Nanobody design against a Comamonadaceae DUF6538 protein

A glutamate sits on a helix of this target, a DUF6538 domain-containing protein from Comamonadaceae, among the alanine, leucine and methionine side chains of the binding site. A nanobody (VHH) was varied against this site, each variant being built on the best design so far and compared with it. All structures and binding outcomes were predictions from computer models, not measurements.

Target sequence, possibly one domain of the protein: MNQATVTRFPGVHRRADSGIYQFGLRAPQDLLAHFPSGWAIRASLKTSDLKEANAKAKALHAEWSGMCNSS

Starting nanobody: QVQLVESGGGLVQAGGSLRLSCAASGNISRLDAMGWYRQTPGSQRELVATIRVRGGRFAGNTNYVDSVKGRFTISGDNAKNTVYLQMSSLKPEDTAVYYCNLFLRLRALGVDANYWGQGTQVTVSS

The two are predicted to dock like this:
Amino acid sequence: MNQATVTRFPGVHRRADSGIYQFGLRAPQDLLAHFPSGWAIRASLKTSDLKEANAKAKALHAEWSGMCNSS
Amino acid sequence: QVQLVESGGGLVQAGGSLRLSCAASGNISRLDAMGWYRQTPGSQRELVATIRVRGGRFAGNTNYVDSVKGRFTISGDNAKNTVYLQMSSLKPEDTAVYYCNLFLRLRALGVDANYWGQGTQVTVSS
């Protein structure tokens, strides 16, 4: 019936002007000096479909998290 | 987590030389490149030089902005996880804050991720 109850993955935001989803992962507070924009990741997910946006965001998040844990 | 220590900046006369160093602590095996950017007040950071990293080792594939070709050389020391920028024939136009950069391209969507050093001032007097 409707898609209103589909949960957004944390950091997924829909742009009102286009309906295209973006993903933002804020830089950790203690690492802000290394991310002048304030974002560890900020990218268009290039889709208006929330399920696809969530899948893409999860993949980006997982890849980033794996790198941070390897340090 | 990765940390960067930059050094080697300072004041130098035109025609002189400096060597910048950027030591990365931690595991750099996932990086695609390291390099140097520079920035003057009111401008965006400008690429200066990069060196490719493959499997945690400096691969020797280097790239330079045209304005520094023949004057600057980027190199790496695998044992110290350190990249160097040898700067020769310096000009007043080279005056800037120089930032070490760690670059990787995330496989999901080919998204670029960057991790920046704190910067070191290079001042070239005429």
């Amino acid at each position: 019936m409707n898609q209103a109850t589909v949960t957004r993955f944390p950091g997924v935001h829909r742009r009102a002007d286009s309906g295209i989803y973006q993903f933002g992962l804020r830089a950790p507070q203690d690492l802000l000096a290394h991310f002048p924009s304030g974002w560890a990741i900020r990218a268009s997910l290039k889709t208006s479909d929330l399920k696809e946006a969530n899948a893409k965001a999860k993949a980006l998040h997982a890849e980033w998290s794996g790198m941070c844990n390897s340090s | 987590q990765v940390q960067l220590v930059e050094s080697g900046g300072g004041l130098v006369q035109a025609g002189g030389s400096l060597r910048l160093s950027c030591a990365a602590s931690g595991n750099i095996s996932r990086l695609d490149a390291m390099g140097w950017y520079r920035q003057t007040p009111g401008s965006q950071r400008e690429l200066v030089a990069t060196i490719r990293v493959r499997g945690g080792r400096f691969a020797g594939n280097t790239n330079y902005v045209d304005s520094v070709k023949g004057r600057f050389t980027i190199s790496g020391d695998n044992a110290k996880n350190t990249v160097y920028l040898q700067m020769s024939s310096l000009k007043p136009e080279d005056t800037a804050v120089y930032y070490c950069n760690l670059f990787l391209r995330l496989r999901a969507l080919g998204v670029d991720a960057n991790y920046w050093g704190q910067g070191t001032q290079v001042t070239v007097s005429s």

Numbering runs sequentially along each chain and follows no antibody scheme. At the start, the binder's CDR3 made most of the contacts. Its R107 and A108 formed backbone hydrogen bonds to that glutamate, target E63, while framework W116 bonded to target H34 and packed against target P36. All mutations were in the binder, and in CDR3 unless noted.

Variant 1. With R105Y and V111L, the predicted hold on the target was far looser than the starting design's. R105 had only grazed target E63, while V111 had rested on target A43 and L60. The variant could not be placed reliably, so the lost positive charge and the bulkier leucine both remained suspects.

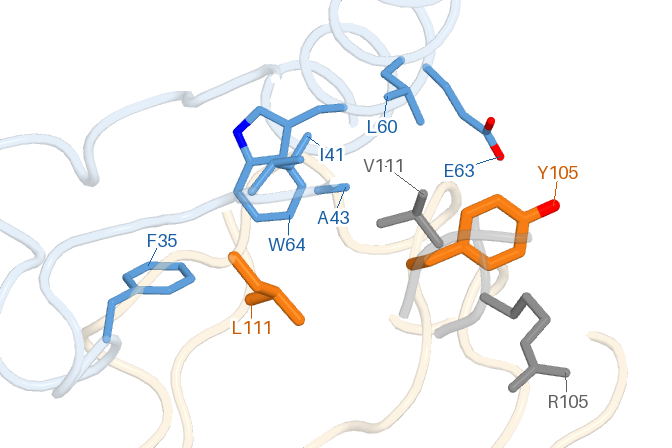
R105Y and V111L laid onto the earlier pose near target A43, L60 and E63, with old side chains gray, new ones orange and target residues blue. In every panel, a dashed line is a polar contact in that particular model; some don't hold up in repeat predictions, and the text doesn't count them.

Variant 2. For N114D, the computed outcome was a loss. N114 had made only faint contact with target H34 and F35, and aspartate put a negative charge in its place. No dependable pose emerged, and such marginal contacts did not explain the result.

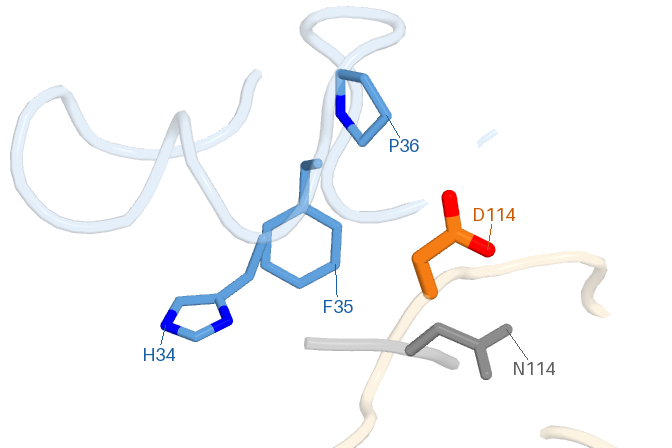
N114D beside target H34, F35 and P36.

Variant 3. Y115H probably left the binder attached less tightly, according to the prediction. Y115 had lain against target H34 and F35. The variant's position was uncertain, but the smaller, more polar histidine may have covered these rings less well.

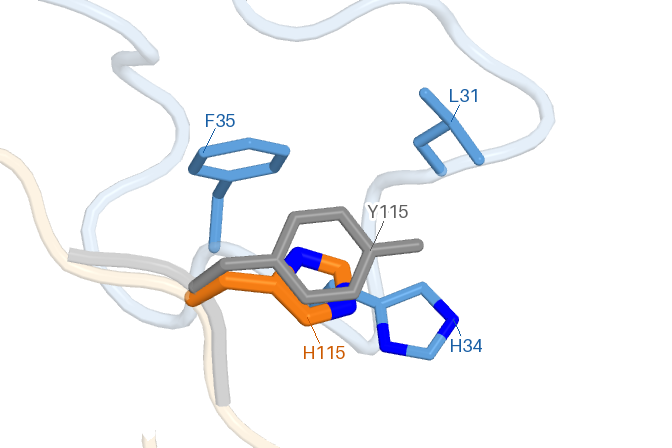
Y115H laid onto the earlier pose near target L31, H34 and F35.

Variant 4. Given L104A and L109N, the nanobody was expected to bind far worse. L104 had rested on target M67, and L109 on target L45 and K56. Shortening one leucine and making the other polar plausibly removed useful hydrophobic surface, though no reliable structure showed which mattered more.

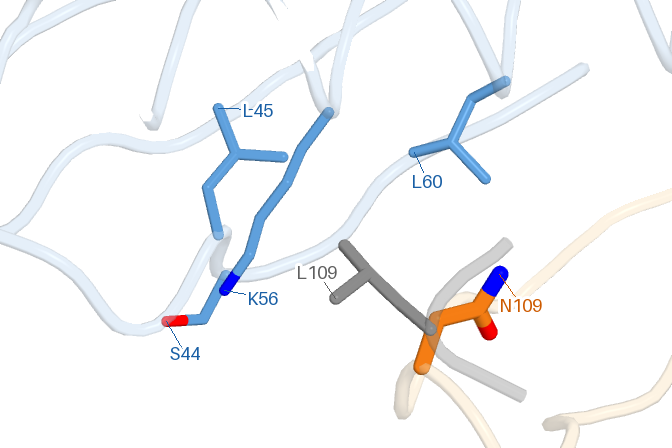
L109N with target S44, L45, K56 and L60.

Variant 5. Predicted binding with A108V improved greatly. Like alanine, valine lay against target A59 and L60 and kept the backbone hydrogen bond to target E63. Binder L106 also gained contact with target M67. The added methyl groups probably filled the space against the helix more snugly. This became the best design so far.

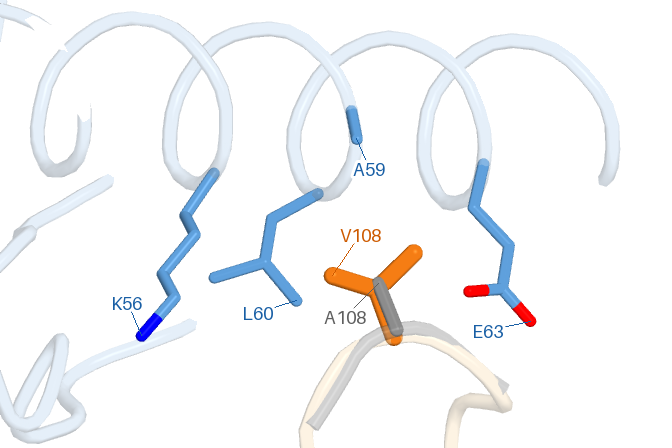
A108V with target K56, A59, L60 and E63.

Variant 6. With L106A and A113P, the modelled interaction lost much of its strength. L106 had spanned target I41, L60, E63 and M67, whereas A113 had just brushed target A40. No trustworthy pose was found. Alanine could have left a hydrophobic gap, or proline could have distorted the loop.

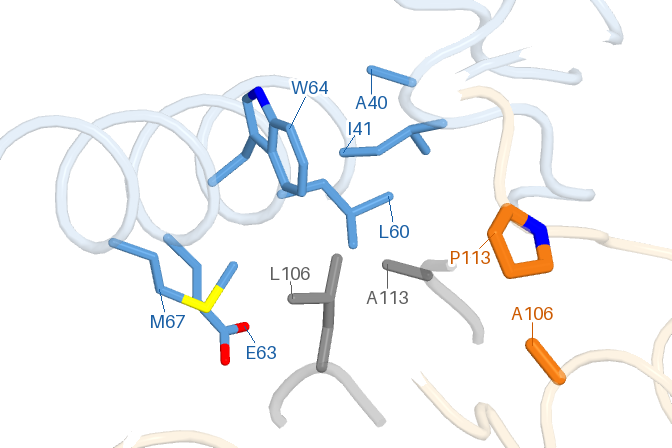
L106A and A113P laid onto the earlier pose near target A40, I41, L60, E63 and M67.

Variant 7. With R30Y in CDR1 and V108T, the computed hold was far looser. Binder R30 had formed a salt bridge with target E63 and leaned on target M67, but tyrosine only skimmed target M67 and C68. Threonine kept valine's contacts and added a hydrogen bond to target E63, and the pose shifted. That bond apparently did not offset the lost salt bridge, the added polarity beside target L60, or both.

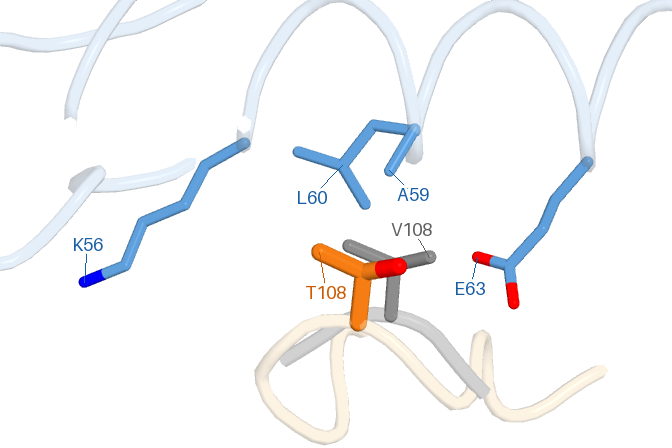
V108T with target K56, A59, L60 and E63.

Variant 8. For N114D, now on the V108 background, the predicted outcome was a large loss. N114 had again been at the fringe of target H34 and F35, and the variant again had no dependable placement. The contacts offered no clear cause.

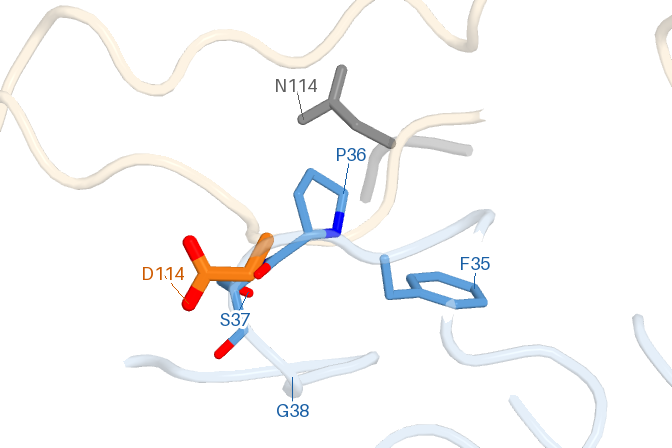
N114D laid onto the earlier pose near target F35, P36, S37 and G38.

Variant 9. N114Q with Y115V probably left binding far weaker, going by the model. Glutamine only brushed target F35. Valine still packed against target F35 but lost the hydrogen bond and packing that Y115 had made with target H34. Binder L104 gained contact with target W64. Losing the tyrosine seemed the likelier cause, although the mutations were not separated.

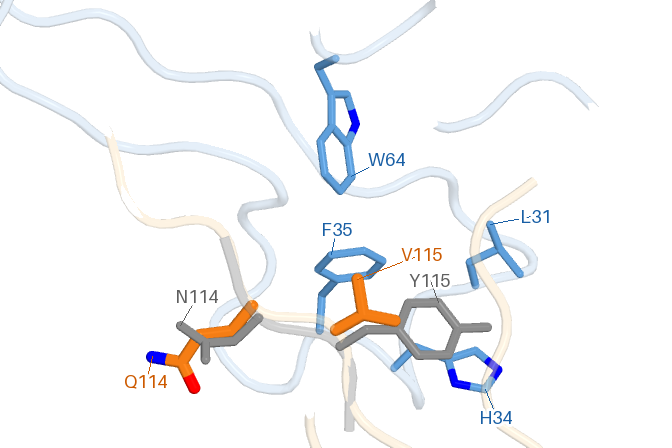
N114Q and Y115V with target L31, H34, F35 and W64.

Variant 10. Given L104E and L109I, the nanobody was predicted to bind far worse, and it could not be positioned with confidence. Glutamate introduced a charge where leucine had met the nonpolar target M67. Isoleucine changed the branching of a side chain that had lain on target L45 and K56. Either could have spoiled the fit.

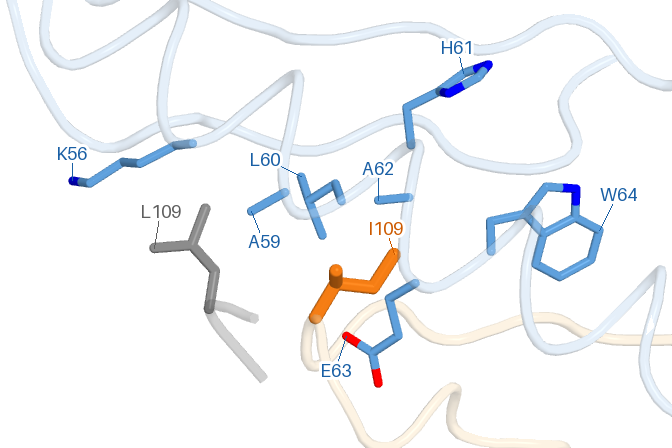
L109I laid onto the earlier pose near target K56, A59, L60 and E63.

Variant 11. Computed binding with V108P and Y115F worsened sharply. Proline stayed against target A59 and L60 but, having no backbone NH, lost the hydrogen bond to target E63. Phenylalanine, lacking the hydroxyl, lost the bond to target H34 and lay against target F35, W64, M67 and C68. Binder L106 also left target M67. The new nonpolar contacts apparently could not make up for these losses.

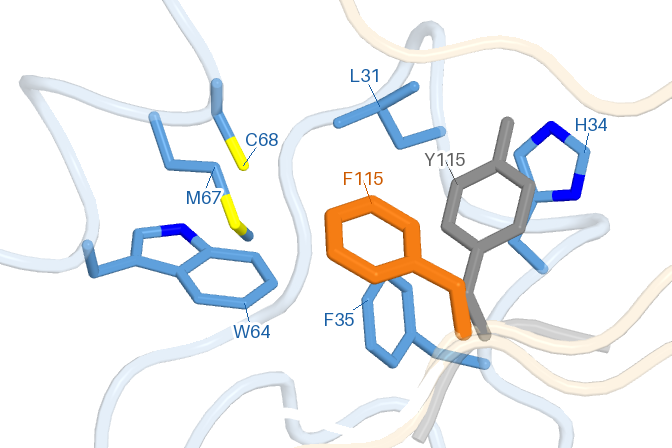
Y115F with target H34, F35, W64, M67 and C68.

Variant 12. With V111Y and A113V, the modelled interaction gained strength. V111 had touched target A43 and L60, whereas tyrosine lay along the target strand at I41, R42 and A43 and hydrogen-bonded to the R42 backbone. Position 113 went from grazing target A40 to packing against target F35. Binder Q1 and Q3 gained hydrogen bonds to target D30, and Q3 also to target H34, while binder L106 left target I41. Either larger side chain could have helped, and both were kept in the new best design so far.

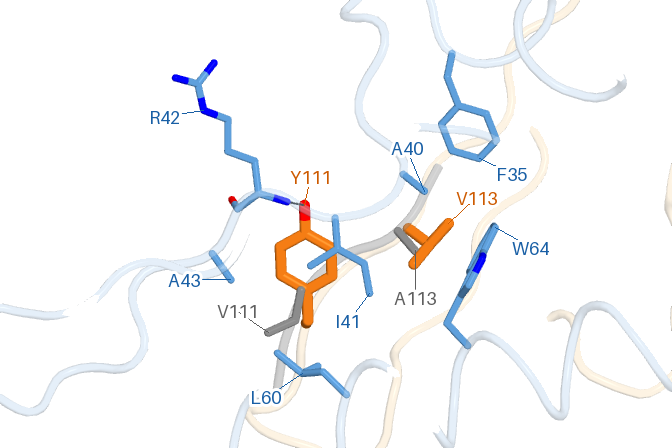
V111Y and A113V with target F35, A40, I41, R42, A43 and L60.

Variant 13. With L104V and V108R, the predicted hold was far looser. V104 still reached target M67. R108 kept the backbone bond to target E63 and the contact with target A59, but lost target L60. Binder Q3 lost its bonds to target D30 and H34, and binder Y115 left target L31. A long, charged side chain may have suited the nonpolar spot at 108 poorly, though the shorter residue at 104 could also have contributed.

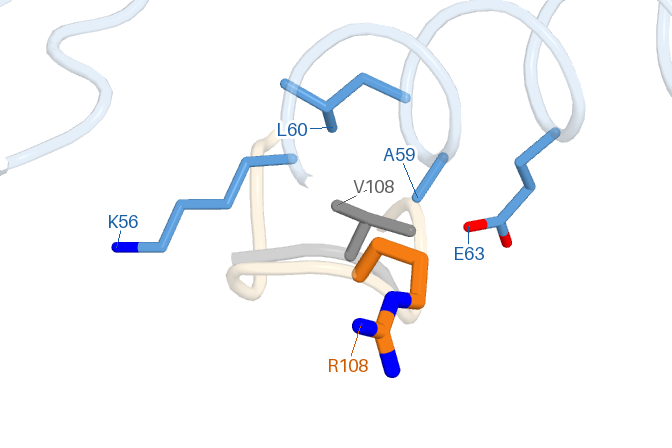
V108R with target K56, A59, L60 and E63.

Variant 14. For V108M, the computed outcome was a large loss. Methionine retained valine's contacts with target A59, L60 and E63 and extended to target K56, while binder Q1 lost its bond to target D30. The contacts alone hardly explained so large a drop. It suggested that position 108 needed valine's compact shape as well as its hydrophobicity.

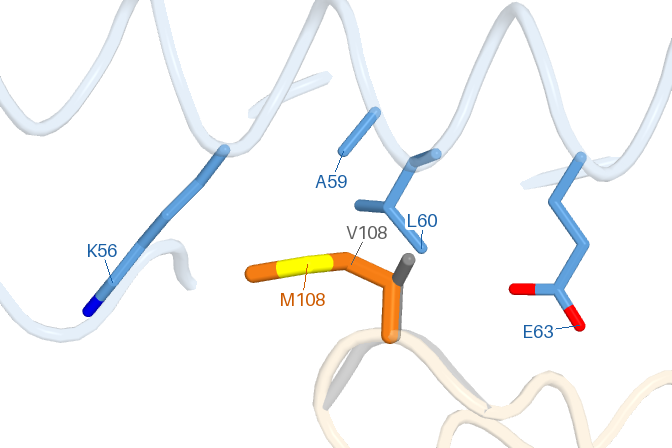
V108M with target K56, A59, L60 and E63.

Variant 15. L106P with Y115M probably left the binder attached far less tightly, by prediction. L106 had rested on target E63, and Y115 on target L31, H34 and F35. No reliable pose resulted. Proline may have bent the backbone leading to the bonds with target E63, and methionine offered neither a ring nor a hydroxyl.

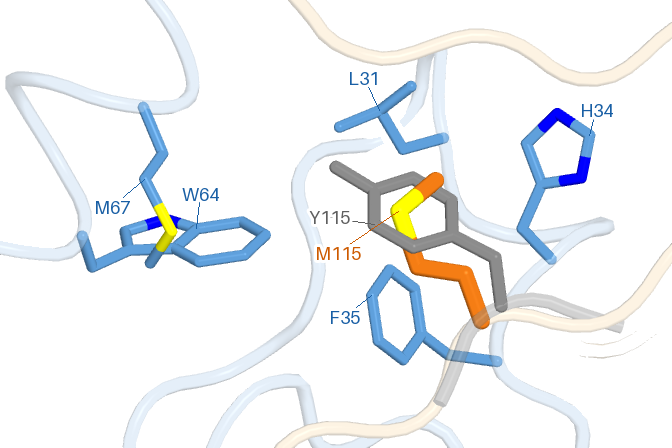
Y115M with target L31, H34, F35, W64 and M67.

Variant 16. Given Y111R and V113I, the nanobody was expected to bind far worse, and its placement was uncertain. Y111 had covered target I41 to A43 and bonded to the strand's backbone, while V113 had met target F35. Arginine would have brought a like charge close to target R42, and isoleucine may have crowded its site.

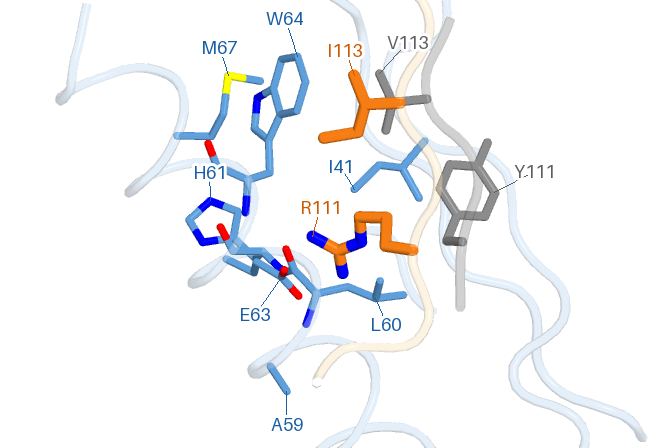
Y111R and V113I laid onto the earlier pose near target I41, L60, E63 and W64.

Variant 17. Predicted binding with L106N and Y111F worsened greatly, and the pose shifted. Asparagine scarcely reached target E63, where leucine had packed. Phenylalanine lost the bond to the target R42 backbone and settled against target I41, L60, E63 and M67. Binder L109 gained contact with target E63, and binder Y115 and W116 with target H34, but binder Q1 and Q3 lost their bonds to target D30. The hydroxyl of Y111 may have held its ring on the strand, although L106N could also have driven the shift.

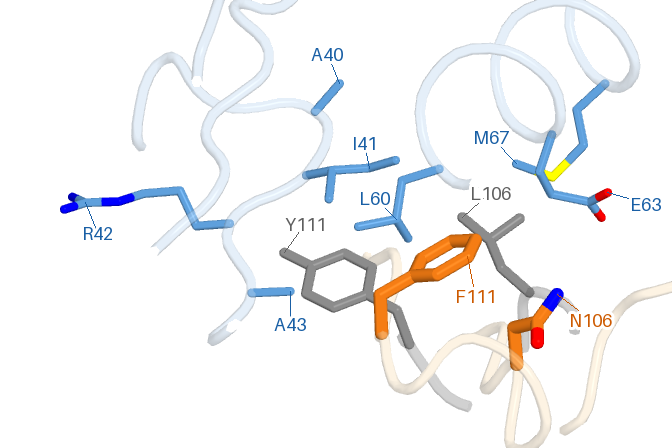
L106N and Y111F with target I41, R42, A43, L60, E63 and M67.

Variant 18. With L104F and N114D, the modelled interaction gained strength. Phenylalanine packed against target M67 as leucine had, and D114 remained at the fringe of target H34 and F35. Binder Q1 traded target D30 and L31 for N69, and binder Q3 lost its bond to the target D30 backbone. Binder V2 formed a backbone-to-backbone hydrogen bond with target M67, and N27 in CDR1 bonded to the target G66 backbone. Since N114D alone had been unfavorable on earlier backgrounds, an aromatic ring against methionine was the likelier benefit, but L104F was never tested alone. Both mutations entered the best design so far.

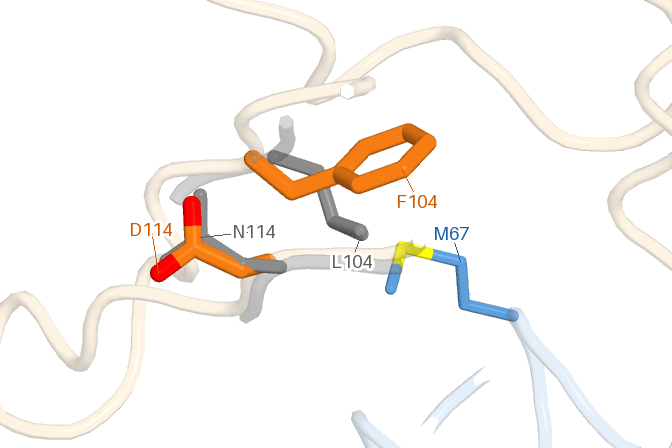
L104F and N114D, with target M67 drawn.

Variant 19. With V108L and Y111N, the computed hold was far looser, and no convincing pose was found. V108 had fitted against target A59, L60 and E63. Y111 had covered target I41, R42, A43 and L60 and bonded to the R42 backbone. Leucine may have been too long for the first site, and asparagine too short and polar for the second.

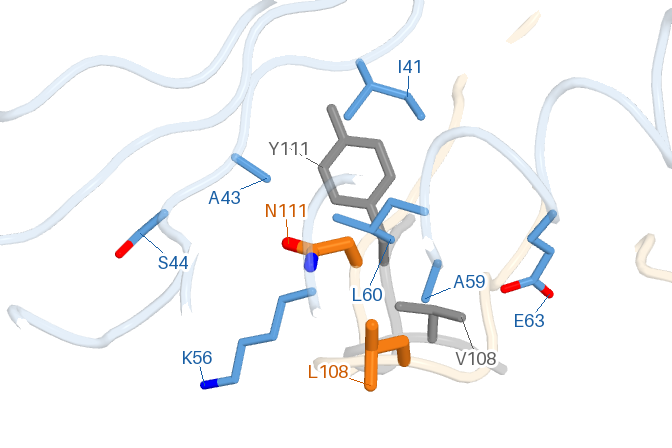
V108L and Y111N with target I41, A43, A59, L60 and E63.

The best design overall was variant 18, carrying L104F, A108V, V111Y, A113V and N114D. It was predicted to bind far better than the starting nanobody, and its interface was modelled with confidence.

Final nanobody: QVQLVESGGGLVQAGGSLRLSCAASGNISRLDAMGWYRQTPGSQRELVATIRVRGGRFAGNTNYVDSVKGRFTISGDNAKNTVYLQMSSLKPEDTAVYYCNLFFRLRVLGYDVDYWGQGTQVTVSS

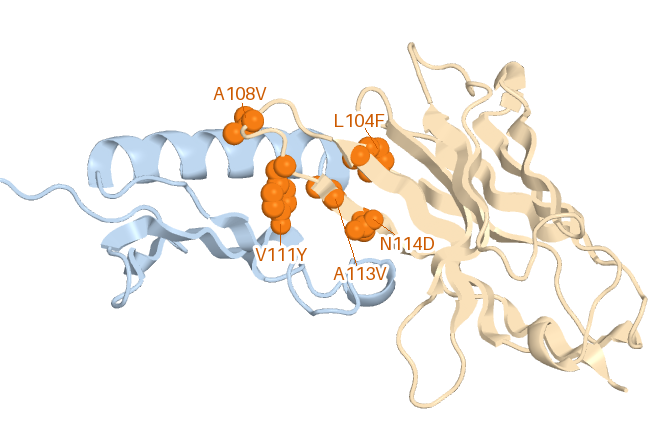
The whole final complex, with the target pale blue, the binder pale orange and side chains that differ from the start shown as orange spheres.

The predictions favored a largely hydrophobic CDR3 secured by hydrogen bonds, including those from the backbone of binder 107 and 108 to target E63. The clearest preference was for valine at binder 108, against target A59 and L60, where both the smaller alanine and the longer methionine fared far worse. Tyrosine was favored at binder 115, beside target H34 and F35, where framework W116 also bonded to H34.

Other preferences rested on paired mutations and were less certain. They were tyrosine at binder 111 along target I41 to A43, valine at 113 against target F35, phenylalanine at 104 against target M67, and leucines at 106 and 109 along the helix. D114 was present in the best design but showed no benefit of its own.

The predictions argued against prolines in this loop, small or polar replacements for its leucines, and long or charged side chains at binder 108. They also disfavored variants that gave up either CDR3 tyrosine or the arginine at binder 30. Extra contacts did not by themselves mean better predicted binding, particularly when an existing hydrogen bond or salt bridge was lost.